The starting design is a 63-residue minibinder that lays its second and third helices across the strands of its target, a DUF7668 domain-containing protein from Gammaproteobacteria. All structures and binding effects described here come from prediction, not experiment.

Target: METNSVIKNREAELPIPSKWRSTIAKIVDALVAKDYVLRSVVPNSELRSPDVASQMRSYIEDYGEKLISLSEKCWDSSVYIWQGKDWLALVDLSTDKEEVSDLVMQLSISELEADFKFTVEMVYVP

Starting design: MEEAVRELRELIEEAFRAGKTDAEVKQAIKLYMRKQAREFGNQEILTLAEINKVIFPEARPRN

Folding the sequences together gives this model.
Amino acid sequence: METNSVIKNREAELPIPSKWRSTIAKIVDALVAKDYVLRSVVPNSELRSPDVASQMRSYIEDYGEKLISLSEKCWDSSVYIWQGKDWLALVDLSTDKEEVSDLVMQLSISELEADFKFTVEMVYVP
Amino acid sequence: MEEAVRELRELIEEAFRAGKTDAEVKQAIKLYMRKQAREFGNQEILTLAEINKVIFPEARPRN
């Protein structure tokens, strides 16, 4: 069986672990529904601050393509890396015109007792 | 931050001078920004992303 361990290596960018993918996909689906404040309850997730919602709205809507649920190719291209106290995840987003768009959602992930906390930081185009 | 802006501009200009396509230059910018996200705070990353919107079209060859 494939390992689901989450790796603490400051020097390795790795594919998003299987155990995080359901939560990350639910966050993205909230953004697809234009719920930038995450009013939909996504367990163990939050925005870093209230202004993140307007920041994400601006970048997503200015992009000019309709955000859709993550494609499998987005999981192939997205990465995470250990930062010493938490993890950074950089998730490539899908649009109706681009299976992997230039939009990136940035998250931090921290450990709870038996689970993880997902903090949405921003969406941007590199 | 001034150093990162200079590095970003040089990266883009050198890539276009080397004949890279827009897609190849965008990929290089993505990898650079990914590297910076590991060290900079969120506001610095957003600032770089906004600056890149200006640098990329300006550095593009005229022809």
């Amino acid at each position: 069986m494939e390992t689901n361990s989450v790796i603490k290596n400051r020097e390795a960018e790795l594919p998003i672990p299987s155990k995080w993918r359901s939560t990350i996909a639910k966050i993205v689906d909230a953004l697809v529904a234009k719920d930038y404040v995450l009013r939909s309850v996504v367990p163990n997730s939050e925005l870093r601050s209230p202004d993140v919602a307007s920041q994400m709205r601006s970048y997503i809507e200015d992009y000019g393509e309709k955000l859709i649920s993550l494609s499998e190719k987005c999981w192939d291209s997205s990465v995470y890396i250990w930062q010493g106290k938490d993890w950074l995840a950089l998730v490539d987003l899908s649009t109706d015109k681009e299976e992997v768009s230039d939009l990136v959602m940035q998250l931090s992930i921290s450990e709870l007792e038996a689970d993880f906390k997902f903090t949405v930081e921003m969406v941007y185009v590199p | 931050m001034e150093e990162a802006v200079r590095e970003l501009r040089e990266l883009i200009e050198e890539a276009f001078r080397a004949g890279k396509t827009d897609a190849e230059v965008k990929q290089a910018i993505k990898l650079y920004m990914r590297k910076q996200a590991r060290e900079f705070g969120n506001q610095e990353i957003l600032t770089l992303a906004e600056i890149n919107k200006v640098i990329f079209p300006e550095a593009r060859p005229r022809n």

On binder helix 2, Lys30 forms a salt bridge with target Asp92 and joins Met33 against the target's terminal Pro126. Binder Arg34 and Arg38 hydrogen-bond to the target backbone and lie over its Val79, Leu90 and Ile81. On helix 3, Asn42, Ile45 and Leu46 surround target Met122, while Glu50 and Asn52 supply hydrogen bonds.

Every edit is made in the binder. Each variant is built from, and compared with, the current lead, which is initially the starting design.

## Variant 1

Problem: What happens on changing Met33 to Leu and Asn42 to Asp?

Solution: The pair is predicted to be strongly deleterious, and no reliable pose emerges. In the lead, Met33 rests on target Pro126, and Asn42 on target Glu121 and Met122. Branched leucine may fit poorly, or short aspartate may hold its charge too near Glu121.

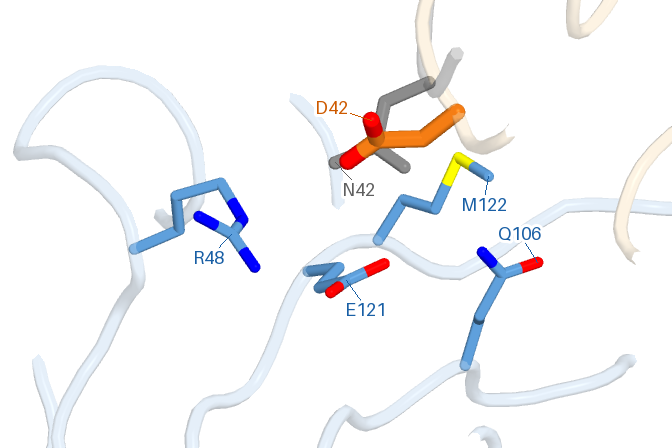
Asn42 to Asp, overlaid on the lead's pose near target Arg48, Glu121 and Met122, with the old side chain gray, the new orange and target residues blue. These views use one predicted model apiece and draw its polar contacts as dashes; some don't hold up in repeat predictions, and the text doesn't count them.

## Variant 2

Problem: How do Arg38 to His and Lys53 to Arg fare?

Solution: Together they are predicted to be highly deleterious. His38 still lies against target Ile81 but lacks arginine's hydrogen bonds to the Arg10 backbone and Gln83. On helix 3, Lys53 only grazes target Tyr59, whereas Arg53 bonds to the target's Val125 backbone. The losses at 38 plausibly outweigh that gain.

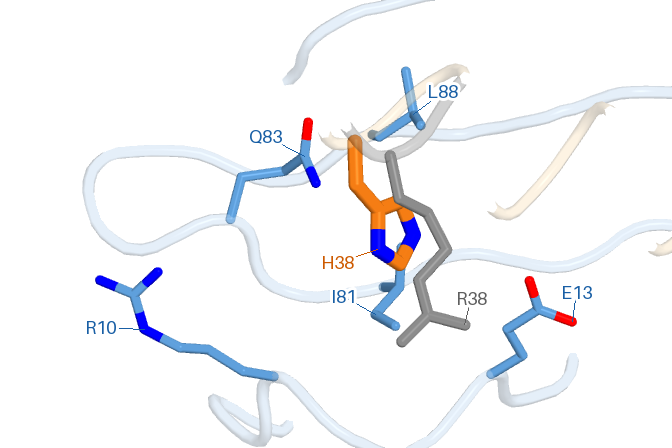
Arg38 to His near target Arg10, Ile81 and Gln83.

## Variant 3

Problem: What is the effect of Arg34 to Gln?

Solution: This edit is predicted to be deleterious. Arginine bonds to the target's Ser77 backbone and covers its Val79 and Leu90. Glutamine keeps Leu90 but shifts to target Ile81 and a hydrogen bond with Glu13. Arginine's reach and charge seem worth more than these substitutes.

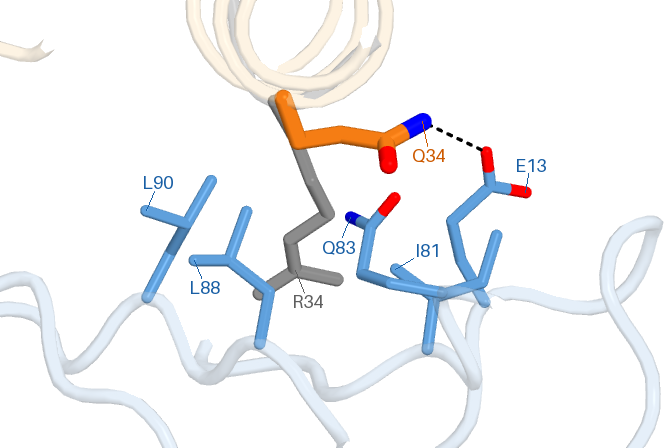
Arg34 to Gln near target Glu13, Ile81 and Leu90, with the old binder overlaid on the new pose.

## Variant 4

Problem: What follows from Met33 to Lys with Asn52 to Gly?

Solution: A strongly deleterious effect is predicted, with the binder's placement uncertain. Both original residues hold target Pro126, Met33 by nonpolar contact and Asn52 by a hydrogen bond to its backbone. Lysine brings charge to the first contact, while glycine removes the second and may loosen helix 3.

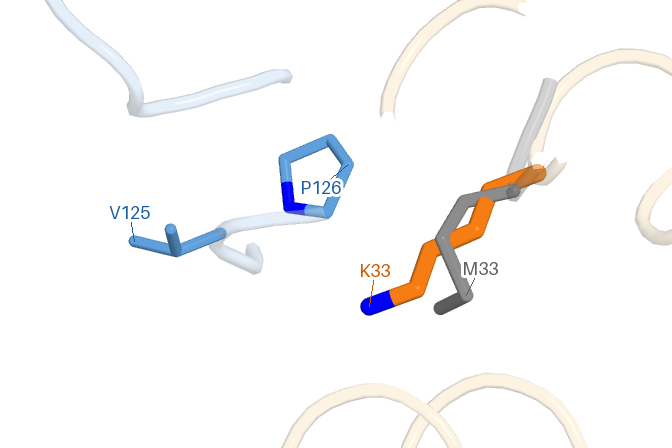
Met33 to Lys beside target Val125 and Pro126.

## Variant 5

Problem: What does Lys26 to Ile do?

Solution: It is predicted to be severely deleterious, leaving no dependable pose. Lys26, on helix 2, only brushes target Asp102, so direct contact hardly explains the size of the effect. Its positive charge may attract that acidic residue even at a distance.

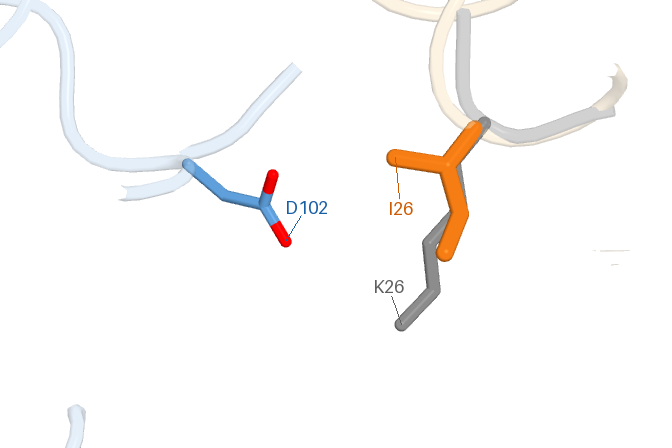
Arrangement of Lys26 to Ile near target Asp102, overlaid on the lead's pose.

## Variant 6

Problem: How does the design respond to Arg34 to Glu and Ile45 to Arg?

Solution: The combination is predicted to be strongly deleterious, and docking becomes uncertain. Glutamate cannot donate Arg34's hydrogen bond to the target's Ser77 backbone, and reverses the charge near its Glu13 and Asp92. Arginine at 45 puts charge where isoleucine meets target Met122 and Tyr124. Either could be responsible.

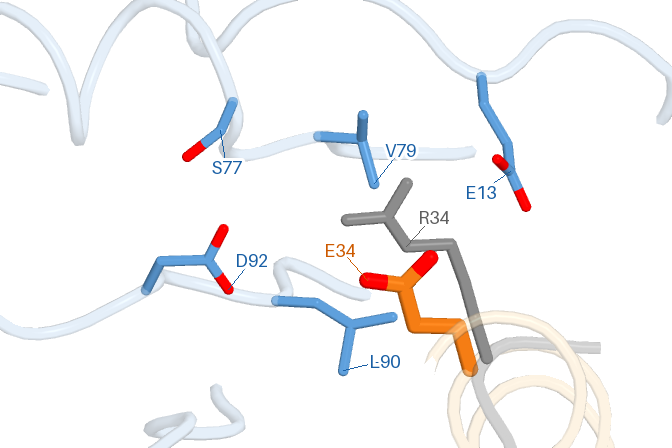
Arg34 to Glu overlaid on the lead's pose, near target Glu13, Ser77 and Asp92.

## Variant 7

Problem: What comes of Lys30 to Trp?

Solution: The edit is predicted to be highly deleterious, with no trustworthy complex. Lysine pairs its charged tip with target Asp92 and also lies against target Pro126. Tryptophan cannot make that salt bridge, and its rigid rings may crowd the site.

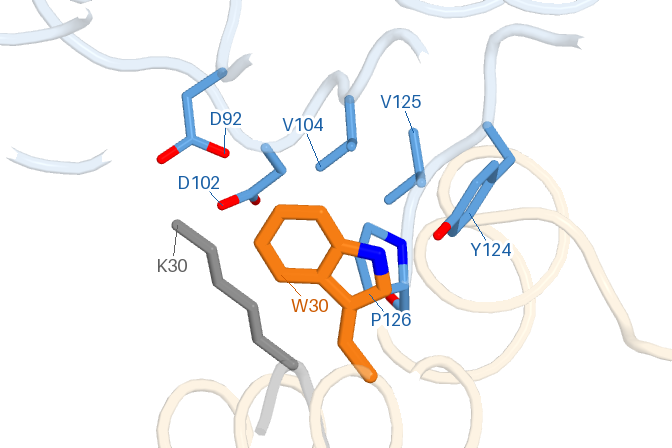
Lys30 to Trp overlaid on the lead's pose, near target Asp92 and Pro126.

## Variant 8

Problem: How does Lys53 to Phe affect the design?

Solution: It is predicted to be neutral, and the lead stays. Lysine's faint touch on target Tyr59 gives way to no lasting contact. Elsewhere, binder Asn52 settles against target Pro126 while Asn42 loses its packing against target Glu121. Position 53 appears peripheral.

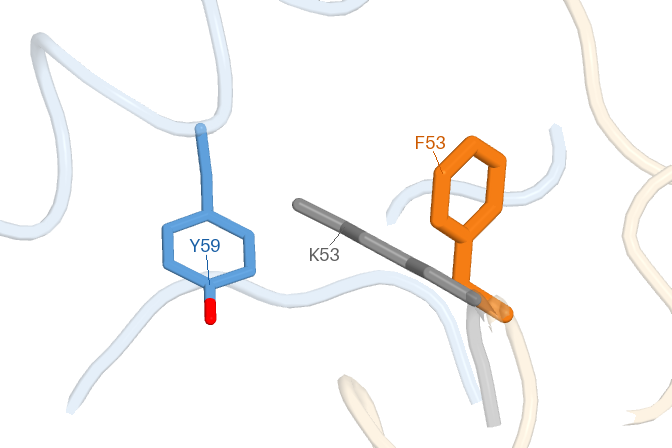
Lys53 to Phe near target Tyr59.

## Variant 9

Problem: What results from Ala37 to Val plus Asn52 to Asp?

Solution: These edits are predicted to be strongly deleterious, and no clear pose remains. Ala37, on helix 2, lightly touches target residues including Leu88, Leu90 and Tyr124, so valine may lack room. Aspartate at 52 cannot donate asparagine's hydrogen bond to the target's Pro126 backbone. The two effects cannot be separated.

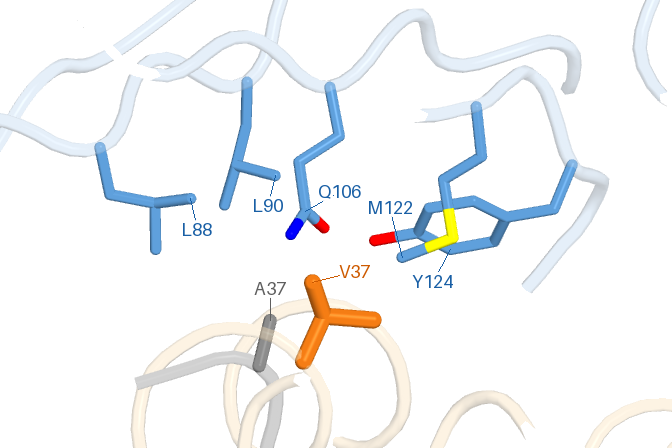
Ala37 to Val overlaid on the lead's pose, among target Leu88, Leu90 and Tyr124.

## Variant 10

Problem: What happens with Leu46 to Ile?

Solution: The swap is predicted to be severely deleterious. Leucine nestles among target Gln55, Tyr59, Met122 and Tyr124, and isoleucine keeps all but Tyr124. The two are equal in size and both nonpolar, which suggests that shape matters: isoleucine branches nearer the backbone and is also less favorable in helices.

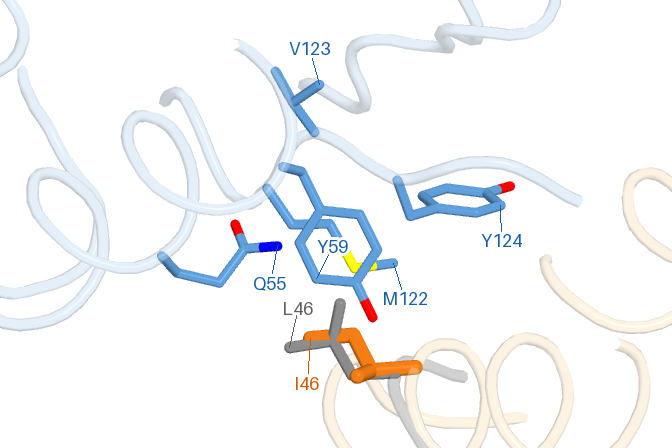
Leu46 to Ile among target Gln55, Tyr59, Met122 and Tyr124.

## Variant 11

Problem: What is the effect of Pro61 to Ala?

Solution: This edit is predicted to be beneficial, and the variant becomes the current lead. Neither residue, late in helix 3, makes lasting target contact, though binder Ile29 now reaches target Pro126. The benefit is presumably indirect, perhaps because alanine restores a helical backbone hydrogen bond that proline cannot donate.

In the new lead's model, binder Lys26 and Arg38 form salt bridges with target Asp102 and Glu13, respectively. Binder Ala49, rather than Leu46, lies against target Tyr124.

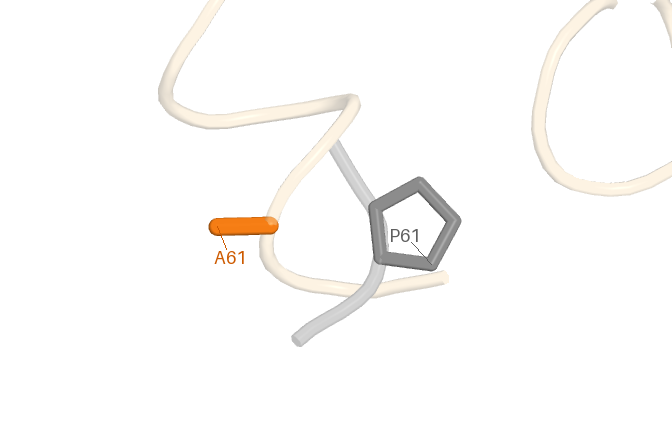
Pro61 to Ala, with no target residue near enough to draw.

## Variant 12

Problem: How do Gln36 to Pro and Glu39 to Ile fare?

Solution: The prediction is strongly deleterious, with no settled pose. Neither original residue steadily touches the target, so lost contacts offer no explanation. Proline in mid-helix may bend helix 2 and displace its binding residues, although isoleucine could contribute.

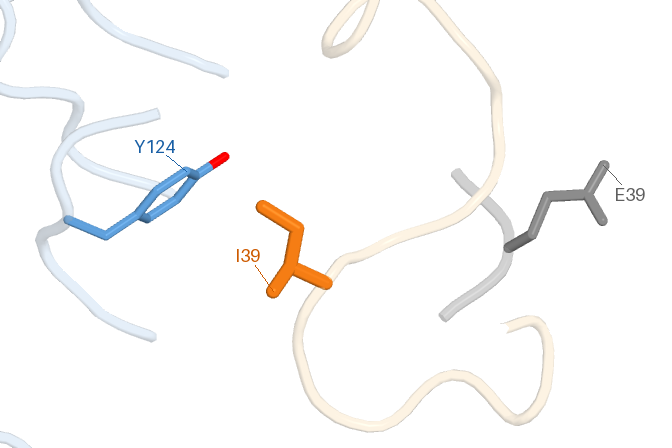
Glu39 to Ile overlaid on the lead's pose, with target Tyr124.

## Variant 13

Problem: What does Glu50 to Gln do?

Solution: The change is predicted to be neutral and is not carried forward. Both side chains hydrogen-bond to target Tyr59, suggesting that this contact needs no charge. Nearby, contact with target Tyr124 passes from binder Ala49 to Leu46.

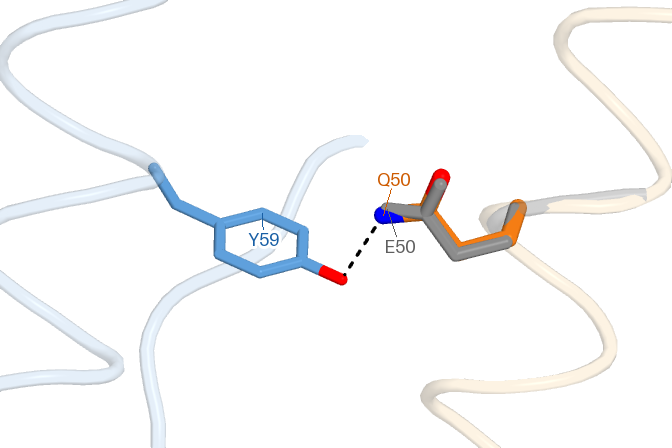
Glu50 to Gln beside target Tyr59.

## Variant 14

Problem: What follows from Lys26 to Asn and Leu46 to Asn?

Solution: Jointly they are predicted to be highly deleterious. The salt bridge from 26 to target Asp102 fades to a light touch. Asn46 keeps target Met122 and hydrogen-bonds to Gln55, but loses leucine's packing against Gln55 and Tyr59. New contacts from binder Met33, Arg34 and Lys53 apparently cannot offset the lost charge and nonpolar surface.

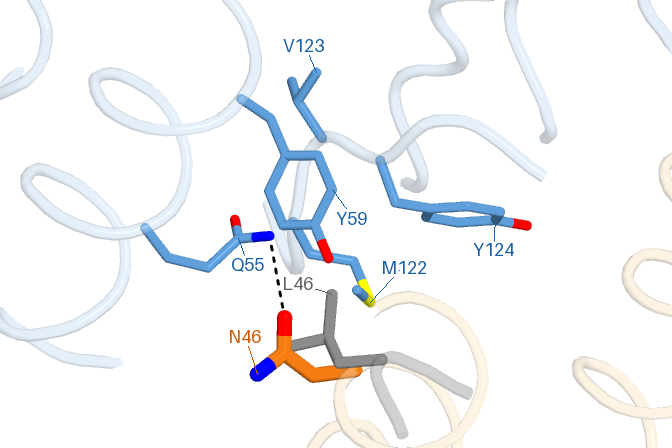
Leu46 to Asn near target Gln55, Tyr59 and Met122.

## Variant 15

Problem: What comes of Asn42 to Phe with Asn63 to Gln?

Solution: The pair is predicted to be neutral, leaving the lead unchanged. Phe42 gives up asparagine's hydrogen bond to target Glu121 but still lies against Glu121 and Met122, and adds target Arg48. Terminal residue 63 makes no steady contact either way, and binder Asn52 loses its bond to target Pro126. Added packing may balance the lost bonds.

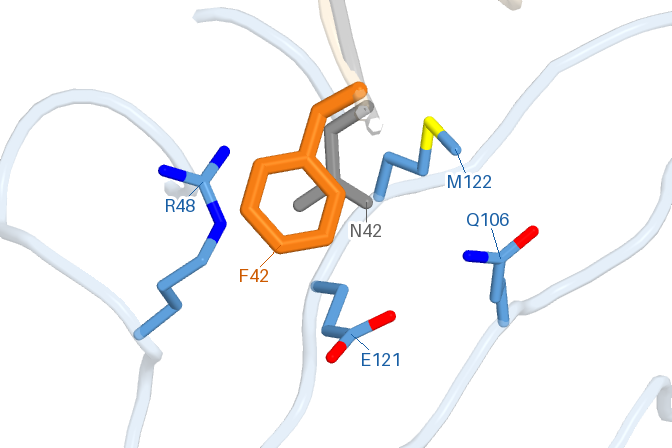
Asn42 to Phe near target Arg48, Glu121 and Met122.

## Variant 16

Problem: How does the design respond to Ala49 to Leu and Glu50 to Ser?

Solution: A deleterious effect is predicted. Leu49 keeps alanine's contact with target Tyr124 and adds Pro126, but Ser50 loses the hydrogen bond to target Tyr59, probably being too short. The salt bridge between binder Lys26 and target Asp102 also disappears. Neither edit can be blamed alone.

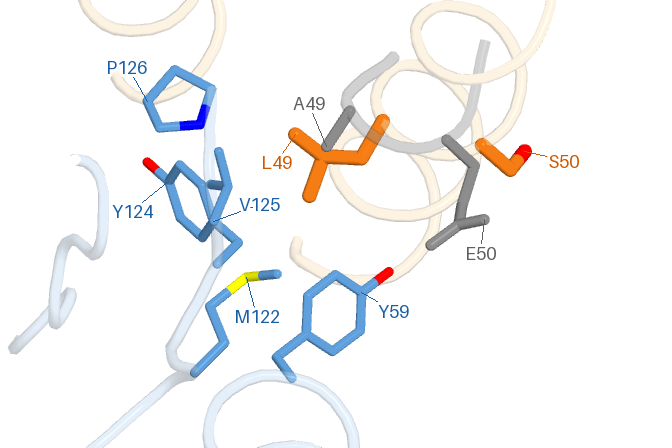
Ala49 to Leu and Glu50 to Ser near target Tyr59, Tyr124 and Pro126.

## Variant 17

Problem: What results from Ala49 to Trp and Asn52 to Phe?

Solution: They are predicted to be severely deleterious, and the binder has no assured placement. Tryptophan may overfill the space where Ala49 meets target Tyr124. Phenylalanine adds further bulk and cannot make Asn52's hydrogen bond to the target's Pro126 backbone.

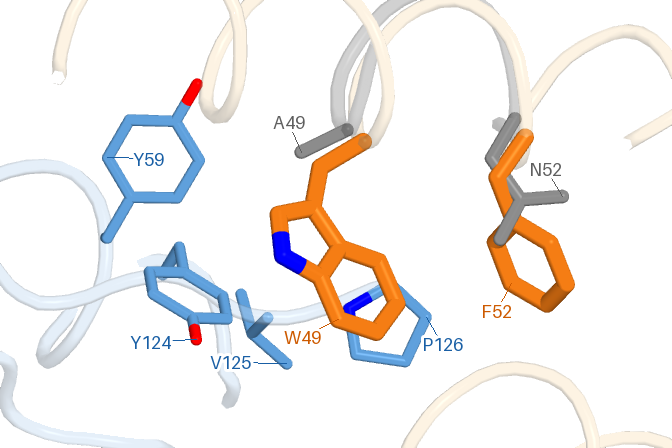
Ala49 to Trp and Asn52 to Phe near target Tyr124, Val125 and Pro126.

## Variant 18

Problem: What happens on changing Lys30 to Met and Arg38 to Leu?

Solution: This combination is predicted to be strongly deleterious, yielding no reliable pose. Both replacements could still offer nonpolar contact, to target Pro126 and Ile81 respectively, but neither can keep its salt bridge with target Asp92 or Glu13. The charged tips probably matter.

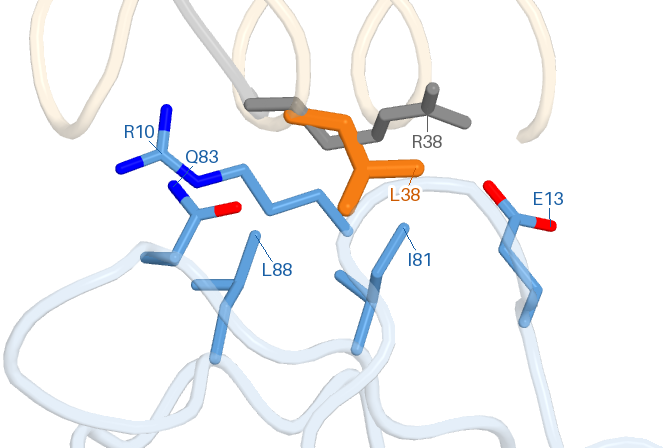
Arg38 to Leu overlaid on the lead's pose, near target Glu13, Ile81 and Gln83.

## Variant 19

Problem: How do Asn42 to Glu and Pro57 to Glu fare?

Solution: Together they are predicted to be beneficial, and both enter the lead. Glu42 still rests on target Glu121 and Met122, trading its hydrogen bond to Glu121 for a salt bridge with target Arg48, despite Glu121's like charge nearby. Longer than the aspartate tried earlier, it may reach Arg48 more easily. Position 57 has no steady target contact, but removing its proline may stabilize helix 3, so the credit cannot be assigned.

Binder Leu46 regains target Tyr124, while Ala49 loses it. Binder Ile29 loses its contact with target Pro126, and Asn52 its hydrogen bond there.

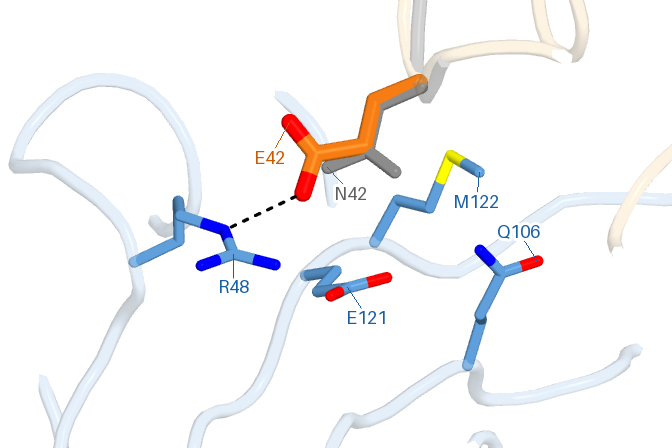
Asn42 to Glu near target Arg48, Glu121 and Met122.

## What this target wants

The best design overall carries Asn42 to Glu, Pro57 to Glu and Pro61 to Ala. It is predicted to be far better than the start, with a confidently modelled interface.

Final design: MEEAVRELRELIEEAFRAGKTDAEVKQAIKLYMRKQAREFGEQEILTLAEINKVIFEEARARN

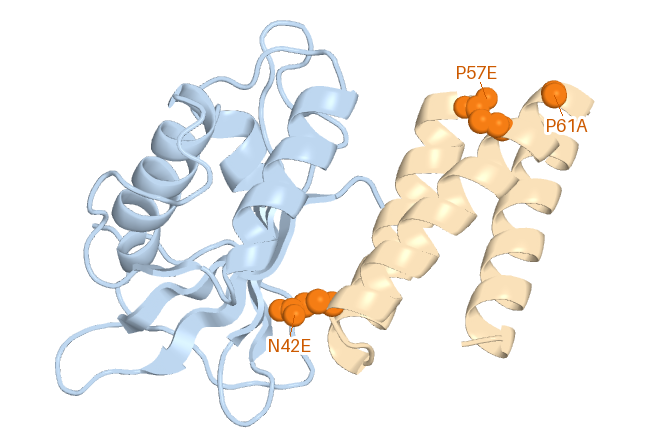
The final complex, with the target pale blue, the binder pale orange and side chains differing from the start as orange spheres.

On helix 2, the predictions favor long, positive side chains: Lys26 for target Asp102, Lys30 for Asp92, Arg34 for the Ser77 backbone and Arg38 for Glu13. The last three also lie against nonpolar target residues. Met33 covers target Pro126, and small Ala37 fits against Leu90, though neither was edited alone.

On helix 3, they favor nonpolar Ile45 and, specifically, Leu46 over target Met122 and Tyr124. Position 50 takes glutamate or glutamine to reach target Tyr59. Position 42 appears flexible, with glutamate able to pair with target Arg48, and position 53 tolerates phenylalanine. Every variant replacing Asn52 is predicted to suffer, but each has a second edit, and the final design lacks its hydrogen bond.

The predictions argue against removing helix 2's positive charges at the interface, reshaping Leu46 and, less certainly, crowding positions 37 and 49. They also lean toward proline-free helices, even away from the target.